Interviewer: The target is a YueH family protein from an unclassified Brevibacillus. Its sequence is: MSLKVKKVMLGQVAQHPYNVYIQRVNEEKADIVSIPLLEWSTIIPDDEGSGSLQEIEALHERIRISLERPLFFRDADMLTEKILRWVTHHDD

The starting minibinder, of 89 residues, is: QLSEFSEEIIEAAARALGIELTDDSKITAVVSDEGSNYVLSRVDITVKDKDGNNRTLFIRKLKGDGEVLITAYLIDDRTERPIGEASIN

The predicted pose of the binder on its target:
Amino acid sequence: MSLKVKKVMLGQVAQHPYNVYIQRVNEEKADIVSIPLLEWSTIIPDDEGSGSLQEIEALHERIRISLERPLFFRDADMLTEKILRWVTHHDD
Amino acid sequence: QLSEFSEEIIEAAARALGIELTDDSKITAVVSDEGSNYVLSRVDITVKDKDGNNRTLFIRKLKGDGEVLITAYLIDDRTERPIGEASIN
């Protein structure tokens, strides 16, 4: 099991970076992604977004929509892109 | 235009969202990111809707495995929220 911490600056109001925690849960074959300052978290199973482009797009959309609760569209979209890159870059 | 977004794609996105592109329409952002199994590209274009309101045409292009998915959003510049969405095929 591993934990990664990524720091991200969002939008024009980037006076304090957000800590993004990515916890690999091997028993569930999933990653847990959490951002405490936004009171936001999600779980991303390995199978989600691993097949077709439609599945990748659907995963991106569900995470972005969830992040639109605390964030405006552009920040939510950009953060979703970063999260998915961080989660998928370690799938050797 | 830029190599990742042809004029045909941009015009199709505008048409799907009820937007007429004019000489005043400007590309304000271009982002490209390469994931492990896909390439994500994005362009922001300033536009006016048919009532003269300022909007942003936001186009996402996802490419991988010989397939391309393009989704366009019309963003209300005042609220920074999407007010329209369309798939471009």
């Amino acid at each position: 099991m591993s934990l990664k911490v990524k720091k991200v600056m969002l939008g024009q109001v980037a006076q304090h970076p957000y800590n993004v925690y990515i916890q690999r849960v091997n028993e569930e074959k999933a990653d847990i992604v959490s951002i405490p300052l936004l009171e936001w978290s999600t779980i991303i199973p390995d199978d989600e977004g691993s097949g077709s482009l439609q599945e990748i797009e659907a995963l991106h959309e569900r995470i972005r929509i969830s992040l639109e609760r605390p964030l405006f569209f552009r920040d939510a979209d950009m953060l979703t892109e970063k999260i998915l890159r961080w989660v998928t870059h370690h799938d050797d | 235009q830029l190599s990742e977004f042809s004029e045909e794609i941009i015009e199709a996105a505008a048409r799907a969202l009820g937007i007429e592109l004019t000489d005043d329409s400007k590309i304000t952002a271009v982002v490209s990111d390469e994931g492990s199994n896909y390439v994500l590209s994005r362009v922001d274009i300033t536009v006016k809707d048919k009532d003269g309101n300022n909007r942003t045409l936001f186009i996402r292009k996802l490419k991988g495995d010989g397939e391309v998915l393009i989704t366009a959003y019309l963003i209300d510049d005042r609220t920074e929220r999407p007010i329209g969405e369309a798939s471009i095929n």

What is the site like?

Designer: Helices and adjoining loops, mixing charged and hydrophobic residues, face the binder's strands. All structures and binding changes here are computed, with no confirmation by measurement.

Interviewer: The binder's Glu80 rests against target Phe72. Is E80K likely to reinforce the interaction?

Designer: Yes, it is predicted to, and this candidate becomes the incumbent, the design we build on. Lys80 still meets target Phe72, so that contact doesn't explain the gain.

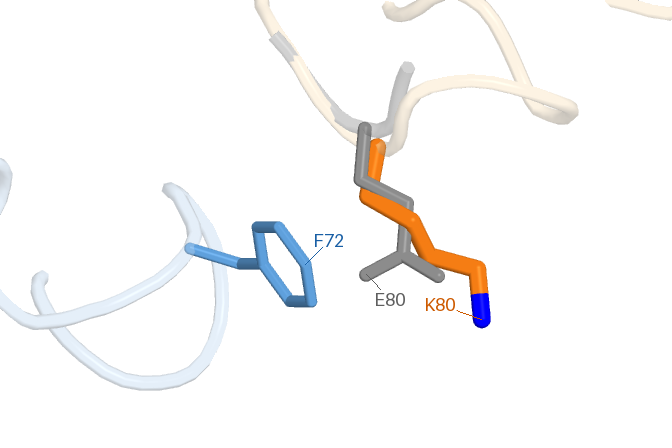
E80K beside target Phe72, with the old side chain gray, the new one orange and target residues blue. The close-ups each come from a single predicted structure, whose polar contacts are dashed; the text counts only contacts that most of the models share.

Interviewer: Binder Arg42 grazes target Asp77 and Glu81, and Leu69 meets target Gln54. Is R42L/L69Y tolerated without loss of affinity?

Designer: No, predicted affinity falls sharply, and no reliable pose emerges. Lost charge or added bulk could be responsible.

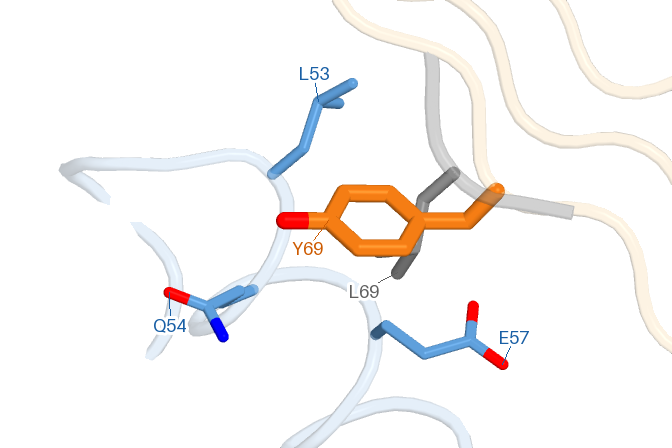
L69Y with target Leu53, Gln54 and Glu57.

Interviewer: Binder Asp33 and Asp44 form salt bridges with target Arg85 and Arg74 respectively, while Lys80 touches target Phe72. Would D33S/D44E/K80G be a gain or a loss?

Designer: Neither, as modelled, so the incumbent stays. Ser33 hydrogen-bonds to target Glu81, Glu44 keeps its bridge, and Gly80 bonds backbone to backbone with target Phe73. These may offset the lost contacts.

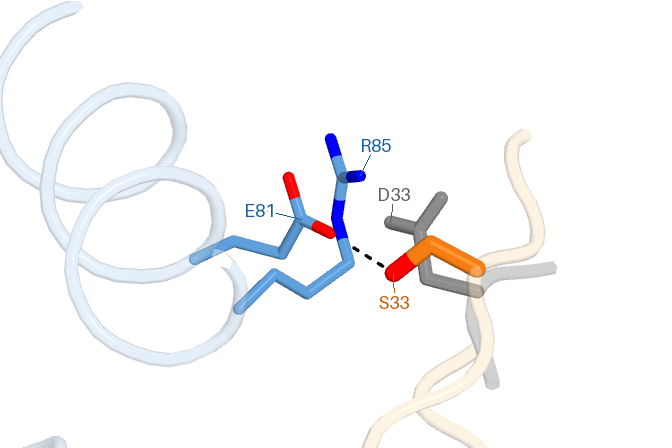
D33S with target Glu81 and Arg85.

Interviewer: Binder Leu40 touches target Glu81; Arg60 bridges target Glu57 and Asp77 and bonds to target His60; Leu62 meets target Leu53 and Ile56. With L40N/R60M/L62M, is the complex more or less stable?

Designer: Far less stable in the prediction, with no dependable placement. Removing the positive charge between two target acids is a plausible cause, though not isolated.

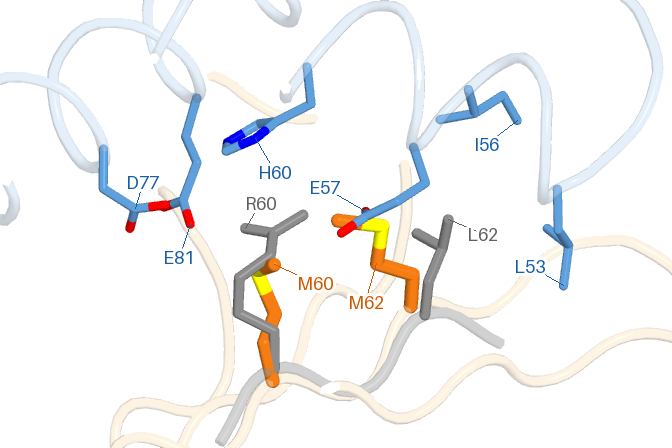
R60M/L62M overlaid on the earlier pose, with target Leu53, Ile56, Glu57, His60 and Asp77.

Interviewer: How does L40R/K80R fare, replacing the binder side chains against target Glu81 and Phe72?

Designer: About equally in predicted binding, so it isn't kept. Both arginines preserve those contacts, probably through their long hydrocarbon stems.

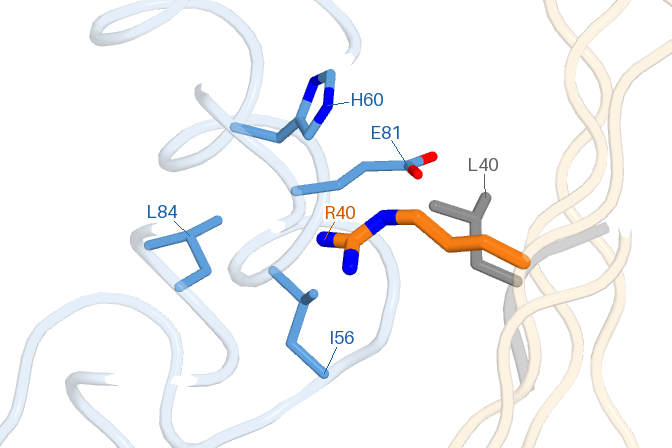
L40R with target Ile56, His60, Glu81 and Leu84.

Interviewer: Binder Arg42 skims target Asp77 and Glu81, while Arg60 pairs with target Glu57 and Asp77. Is R42I/R60F likely to reinforce binding?

Designer: No, it is expected to undermine it severely, and no pose is trustworthy. Hydrophobic replacements presumably leave those acids without partners.

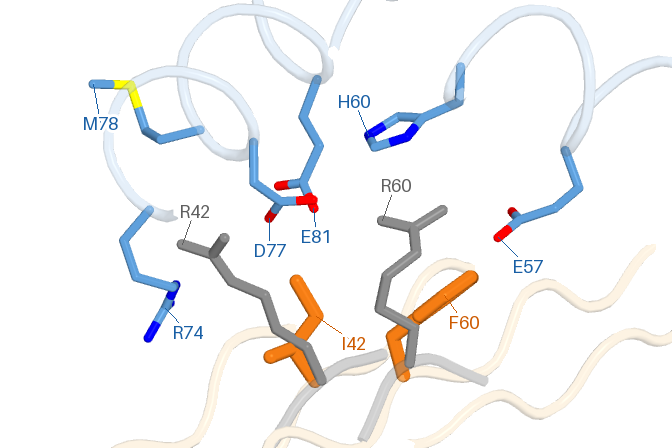
R42I/R60F overlaid on the earlier pose, with target Glu57, His60, Asp77 and Glu81.

Interviewer: R60N/P82Y changes that same Arg60 and the binder proline lying against target Phe73. Is it tolerated?

Designer: No, much of the predicted affinity goes. The binder docks differently, with Asn60 bonding to target Gln23 and Tyr82 against target Ile43. Asparagine, short and neutral, probably cannot hold the original acids.

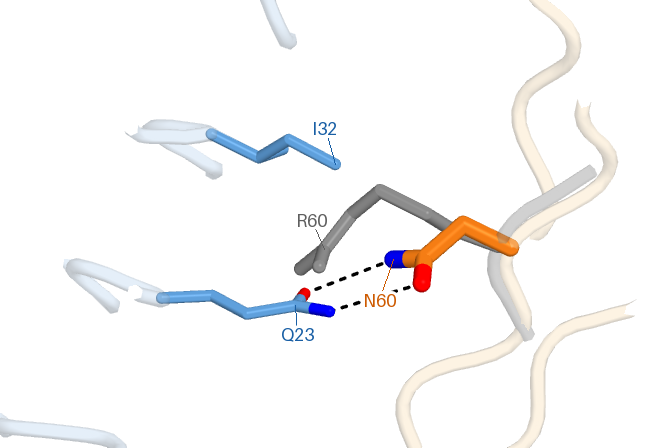
R60N with target Gln23 and Ile32, the earlier binder overlaid on the candidate's pose.

Interviewer: Binder Gly64 brushes target Leu53, Tyr73 leans on target Phe73, and Arg78 has no lasting contact. Is G64K/Y73F/R78A a gain or a loss?

Designer: A predicted gain, and the new incumbent. Lys64 hydrogen-bonds to the backbone of target Gly51, and binder Phe73 nestles against target Arg64 and Phe73. Either the bond or the ring packing could help, but no substitution earns sole credit.

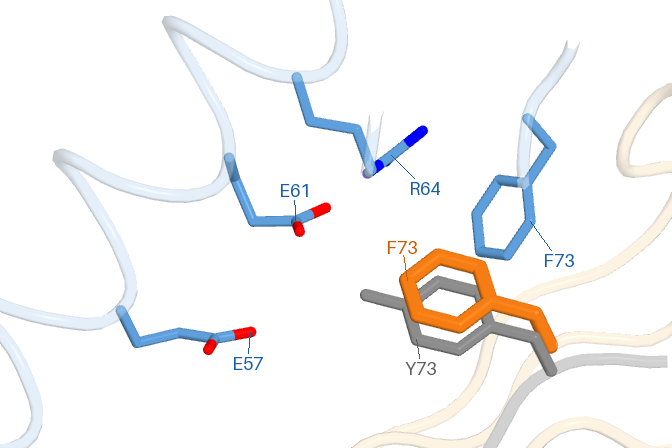
Y73F with target Glu57, Glu61, Arg64 and Phe73.

Interviewer: Binder Glu34 hardly reaches target Arg85, and Asp44 bridges target Arg74. Would E34K/D44E make the complex more or less stable?

Designer: More stable, by prediction, so both carry forward. Lys34 remains peripheral, while Glu44 keeps the bridge and also lies along target Arg74. Its extra reach may help, although D44E brings no net gain in the earlier combination.

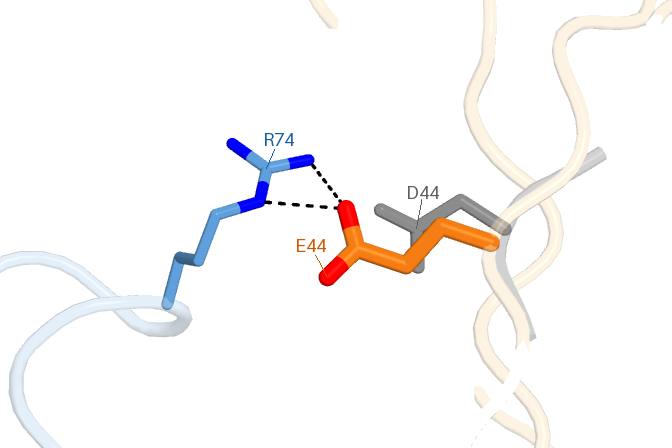
D44E with target Arg74.

Interviewer: Binder Glu67 grazes target Leu53 and Gln54, and binder Phe73 meets target Arg64 and Phe73. How does E67K/F73M compare with the incumbent?

Designer: It is predicted to fare far worse. Lys67 makes little contact, and Met73 keeps target Phe73 but loses target Arg64. A flexible chain may replace a flat ring poorly.

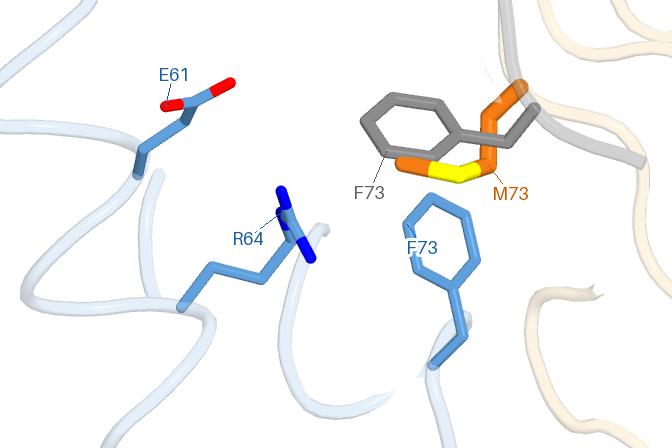
F73M with target Glu61, Arg64 and Phe73.

Interviewer: In the binder's loops, Gly35 lightly touches target Arg85 and Asp91, and Thr79 skims target Phe72. Is G35L/T79S likely to reinforce the interaction?

Designer: No, predicted binding is left as is, and so is the incumbent. Leu35 settles against target Leu84 and Arg85, but backbone hydrogen bonds to that arginine disappear, perhaps cancelling the benefit.

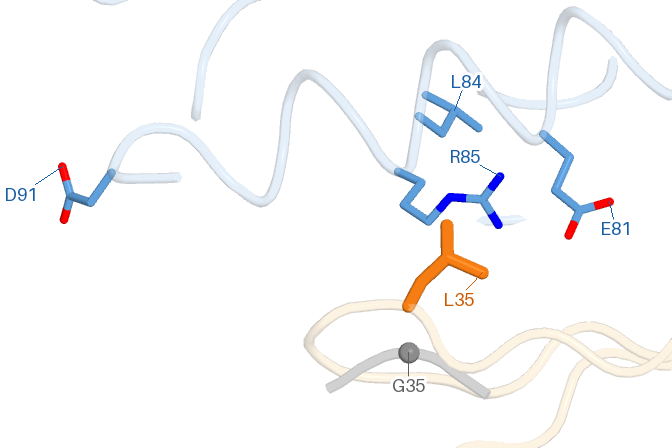
G35L with target Leu84, Arg85 and Asp91.

Interviewer: Binder Lys34 just reaches target Arg85, and Ser36 hydrogen-bonds to target Asp91. Is K34E/S36P tolerated?

Designer: Yes, with computed affinity about unchanged, though it isn't adopted. Pro36 trades those bonds for contact with target His89, and Glu34 stays marginal, suggesting a forgiving edge.

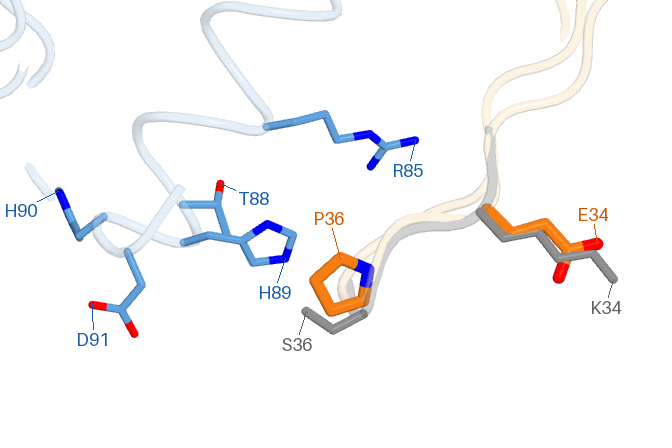
K34E/S36P with target Arg85, His89 and Asp91.

Interviewer: Binder Leu40 meets target Glu81, Glu67 brushes target Leu53 and Gln54, and Pro82 sits against target Glu68 and Phe73. Would L40P/E67P/P82F be a gain or a loss?

Designer: A large predicted loss, without a credible pose. Both new prolines fall in strands, where they may disrupt the sheet's hydrogen bonding.

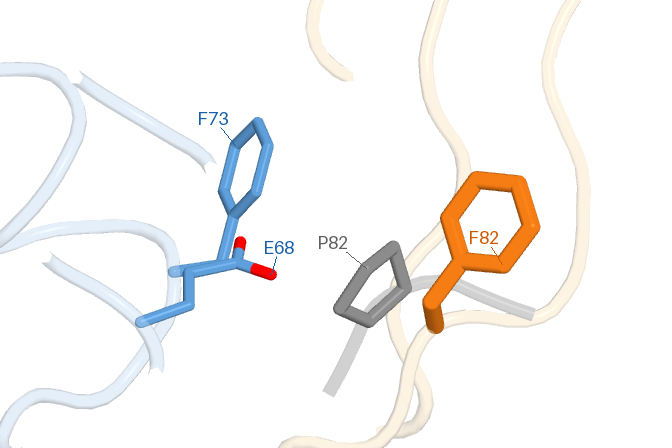
P82F overlaid on the earlier pose, with target Glu68 and Phe73.

Interviewer: Binder Arg42 now bridges target Glu81, Phe58 covers target Phe73 and Asp77, and Thr79 grazes target Phe72. Is the complex more or less stable with R42K/F58L/T79G?

Designer: Less stable, as modelled. Lys42 bridges both acids and Gly79 gains backbone bonds, but Leu58 scarcely reaches its partners. Losing the ring may outweigh those additions.

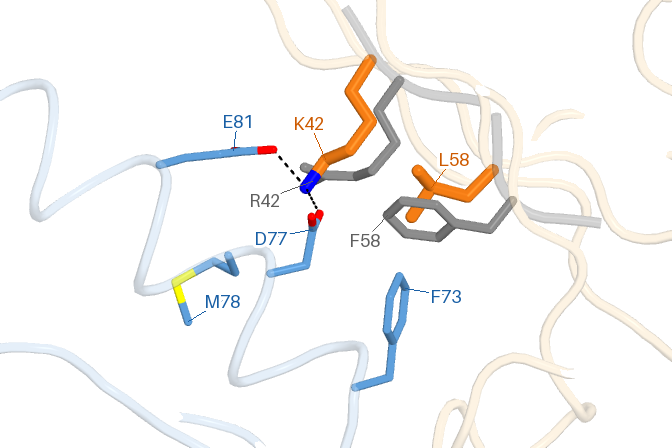
R42K/F58L with target Phe73, Asp77 and Glu81.

Interviewer: Binder Asp33 pairs with target Arg85 but sits near target Glu81, the partner of binder Arg42. How does D33S/R42K fare?

Designer: About equally in the prediction, so the incumbent stands. Ser33 bonds to target Glu81, and Lys42 bridges target Asp77. Relief of repulsion may balance the lost bridge to target Arg85.

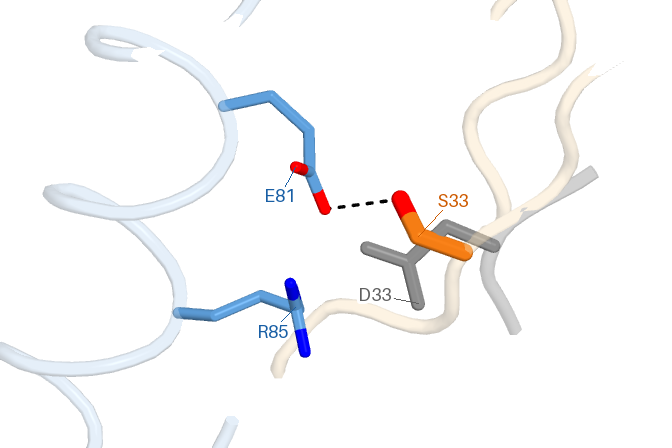
D33S beside target Glu81 and Arg85.

Interviewer: Binder Arg60 now bridges target Glu57, Glu61 and Asp77, while binder Phe73 and Pro82 both touch target Phe73. Is R60S/F73R/P82F likely to reinforce binding?

Designer: No, predicted binding is badly undermined. Ser60 has no steady partner, although Arg73 picks up target Glu57 and Glu61 and Phe82 still meets target Phe73. The relocated charge lies near target Arg64, which may make it poor compensation.

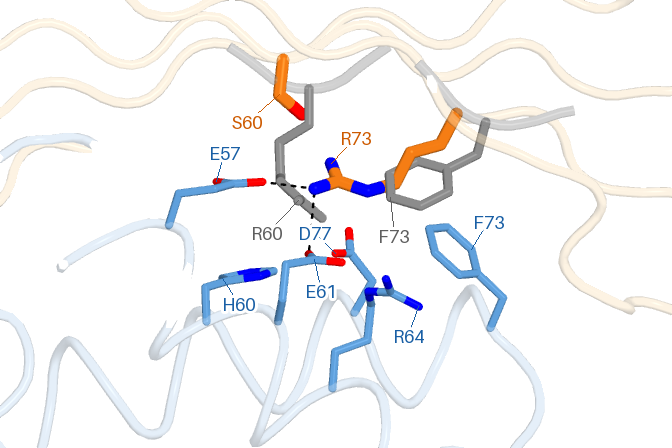
R60S/F73R with target Glu57, Glu61, Arg64, Phe73 and Asp77.

Interviewer: Binder Gly35 skims target Arg85 and Asp91, and binder Phe73 rests on target Arg64 and Phe73. Is G35K/F73L tolerated?

Designer: No, computed affinity drops steeply. Leu73 loses target Arg64, as methionine does, and Lys35 brings like charge near target Arg85. Both could contribute.

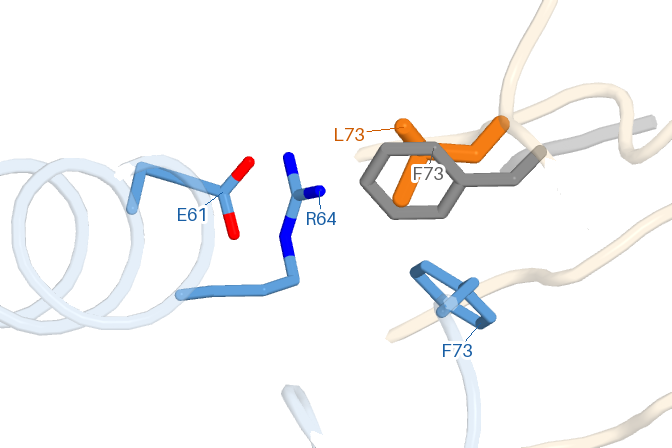
F73L with target Glu61, Arg64 and Phe73.

Interviewer: Binder Arg42 bridges target Glu81, Glu44 bridges target Arg74, and Val68 brushes target Leu53. Is R42K/E44F/V68S a gain or a loss?

Designer: A predicted loss. Lys42 pairs with target Asp77 and Glu81, but Phe44 touches target Arg74 without complementing its charge. That may be the cost, though Ser68 could also weaken its strand.

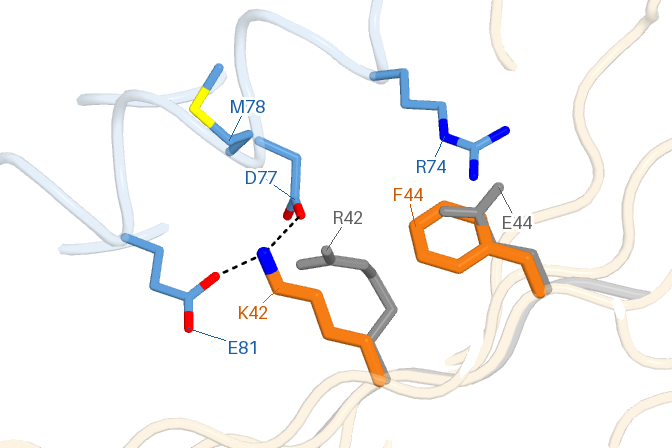
R42K/E44F with target Arg74, Asp77 and Glu81.

Interviewer: Which design comes out best overall?

Designer: The one carrying E34K/D44E/G64K/Y73F/R78A/E80K. It is predicted to bind far better than the start, with a confidently modelled interface. Its sequence is: QLSEFSEEIIEAAARALGIELTDDSKITAVVSDKGSNYVLSRVEITVKDKDGNNRTLFIRKLKKDGEVLITAFLIDDATKRPIGEASIN

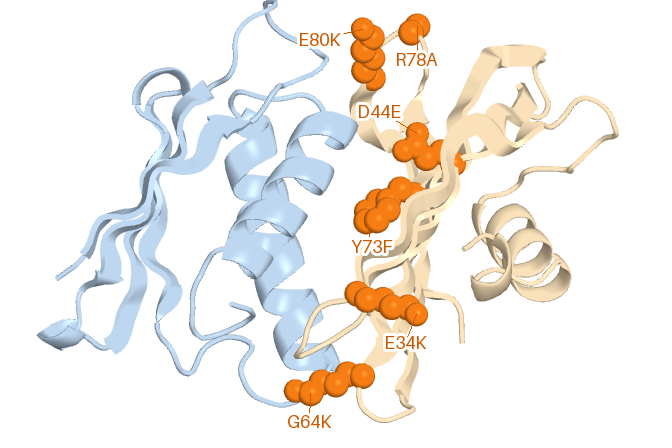
The final complex, target pale blue and binder pale orange, with side chains that differ from the start as orange spheres.

Interviewer: What does this target want from a binder?

Designer: The predictions favor positive charge facing target Glu57, Glu61, Asp77 and Glu81: arginine at binder position 60, and arginine or perhaps lysine at 42. They favor an acid at 44, possibly best as glutamate, opposite target Arg74, and phenylalanines at 58 and 73 around target Phe73. Binder positions 33 to 36 and 80 look more permissive.

Most substitutions come in groups, so these assignments are inferences. Still, the predictions argue against removing binder Arg60, swapping those rings for nonaromatic chains, placing lysine at 35 beside target Arg85, or putting prolines into the strands at 40 and 67.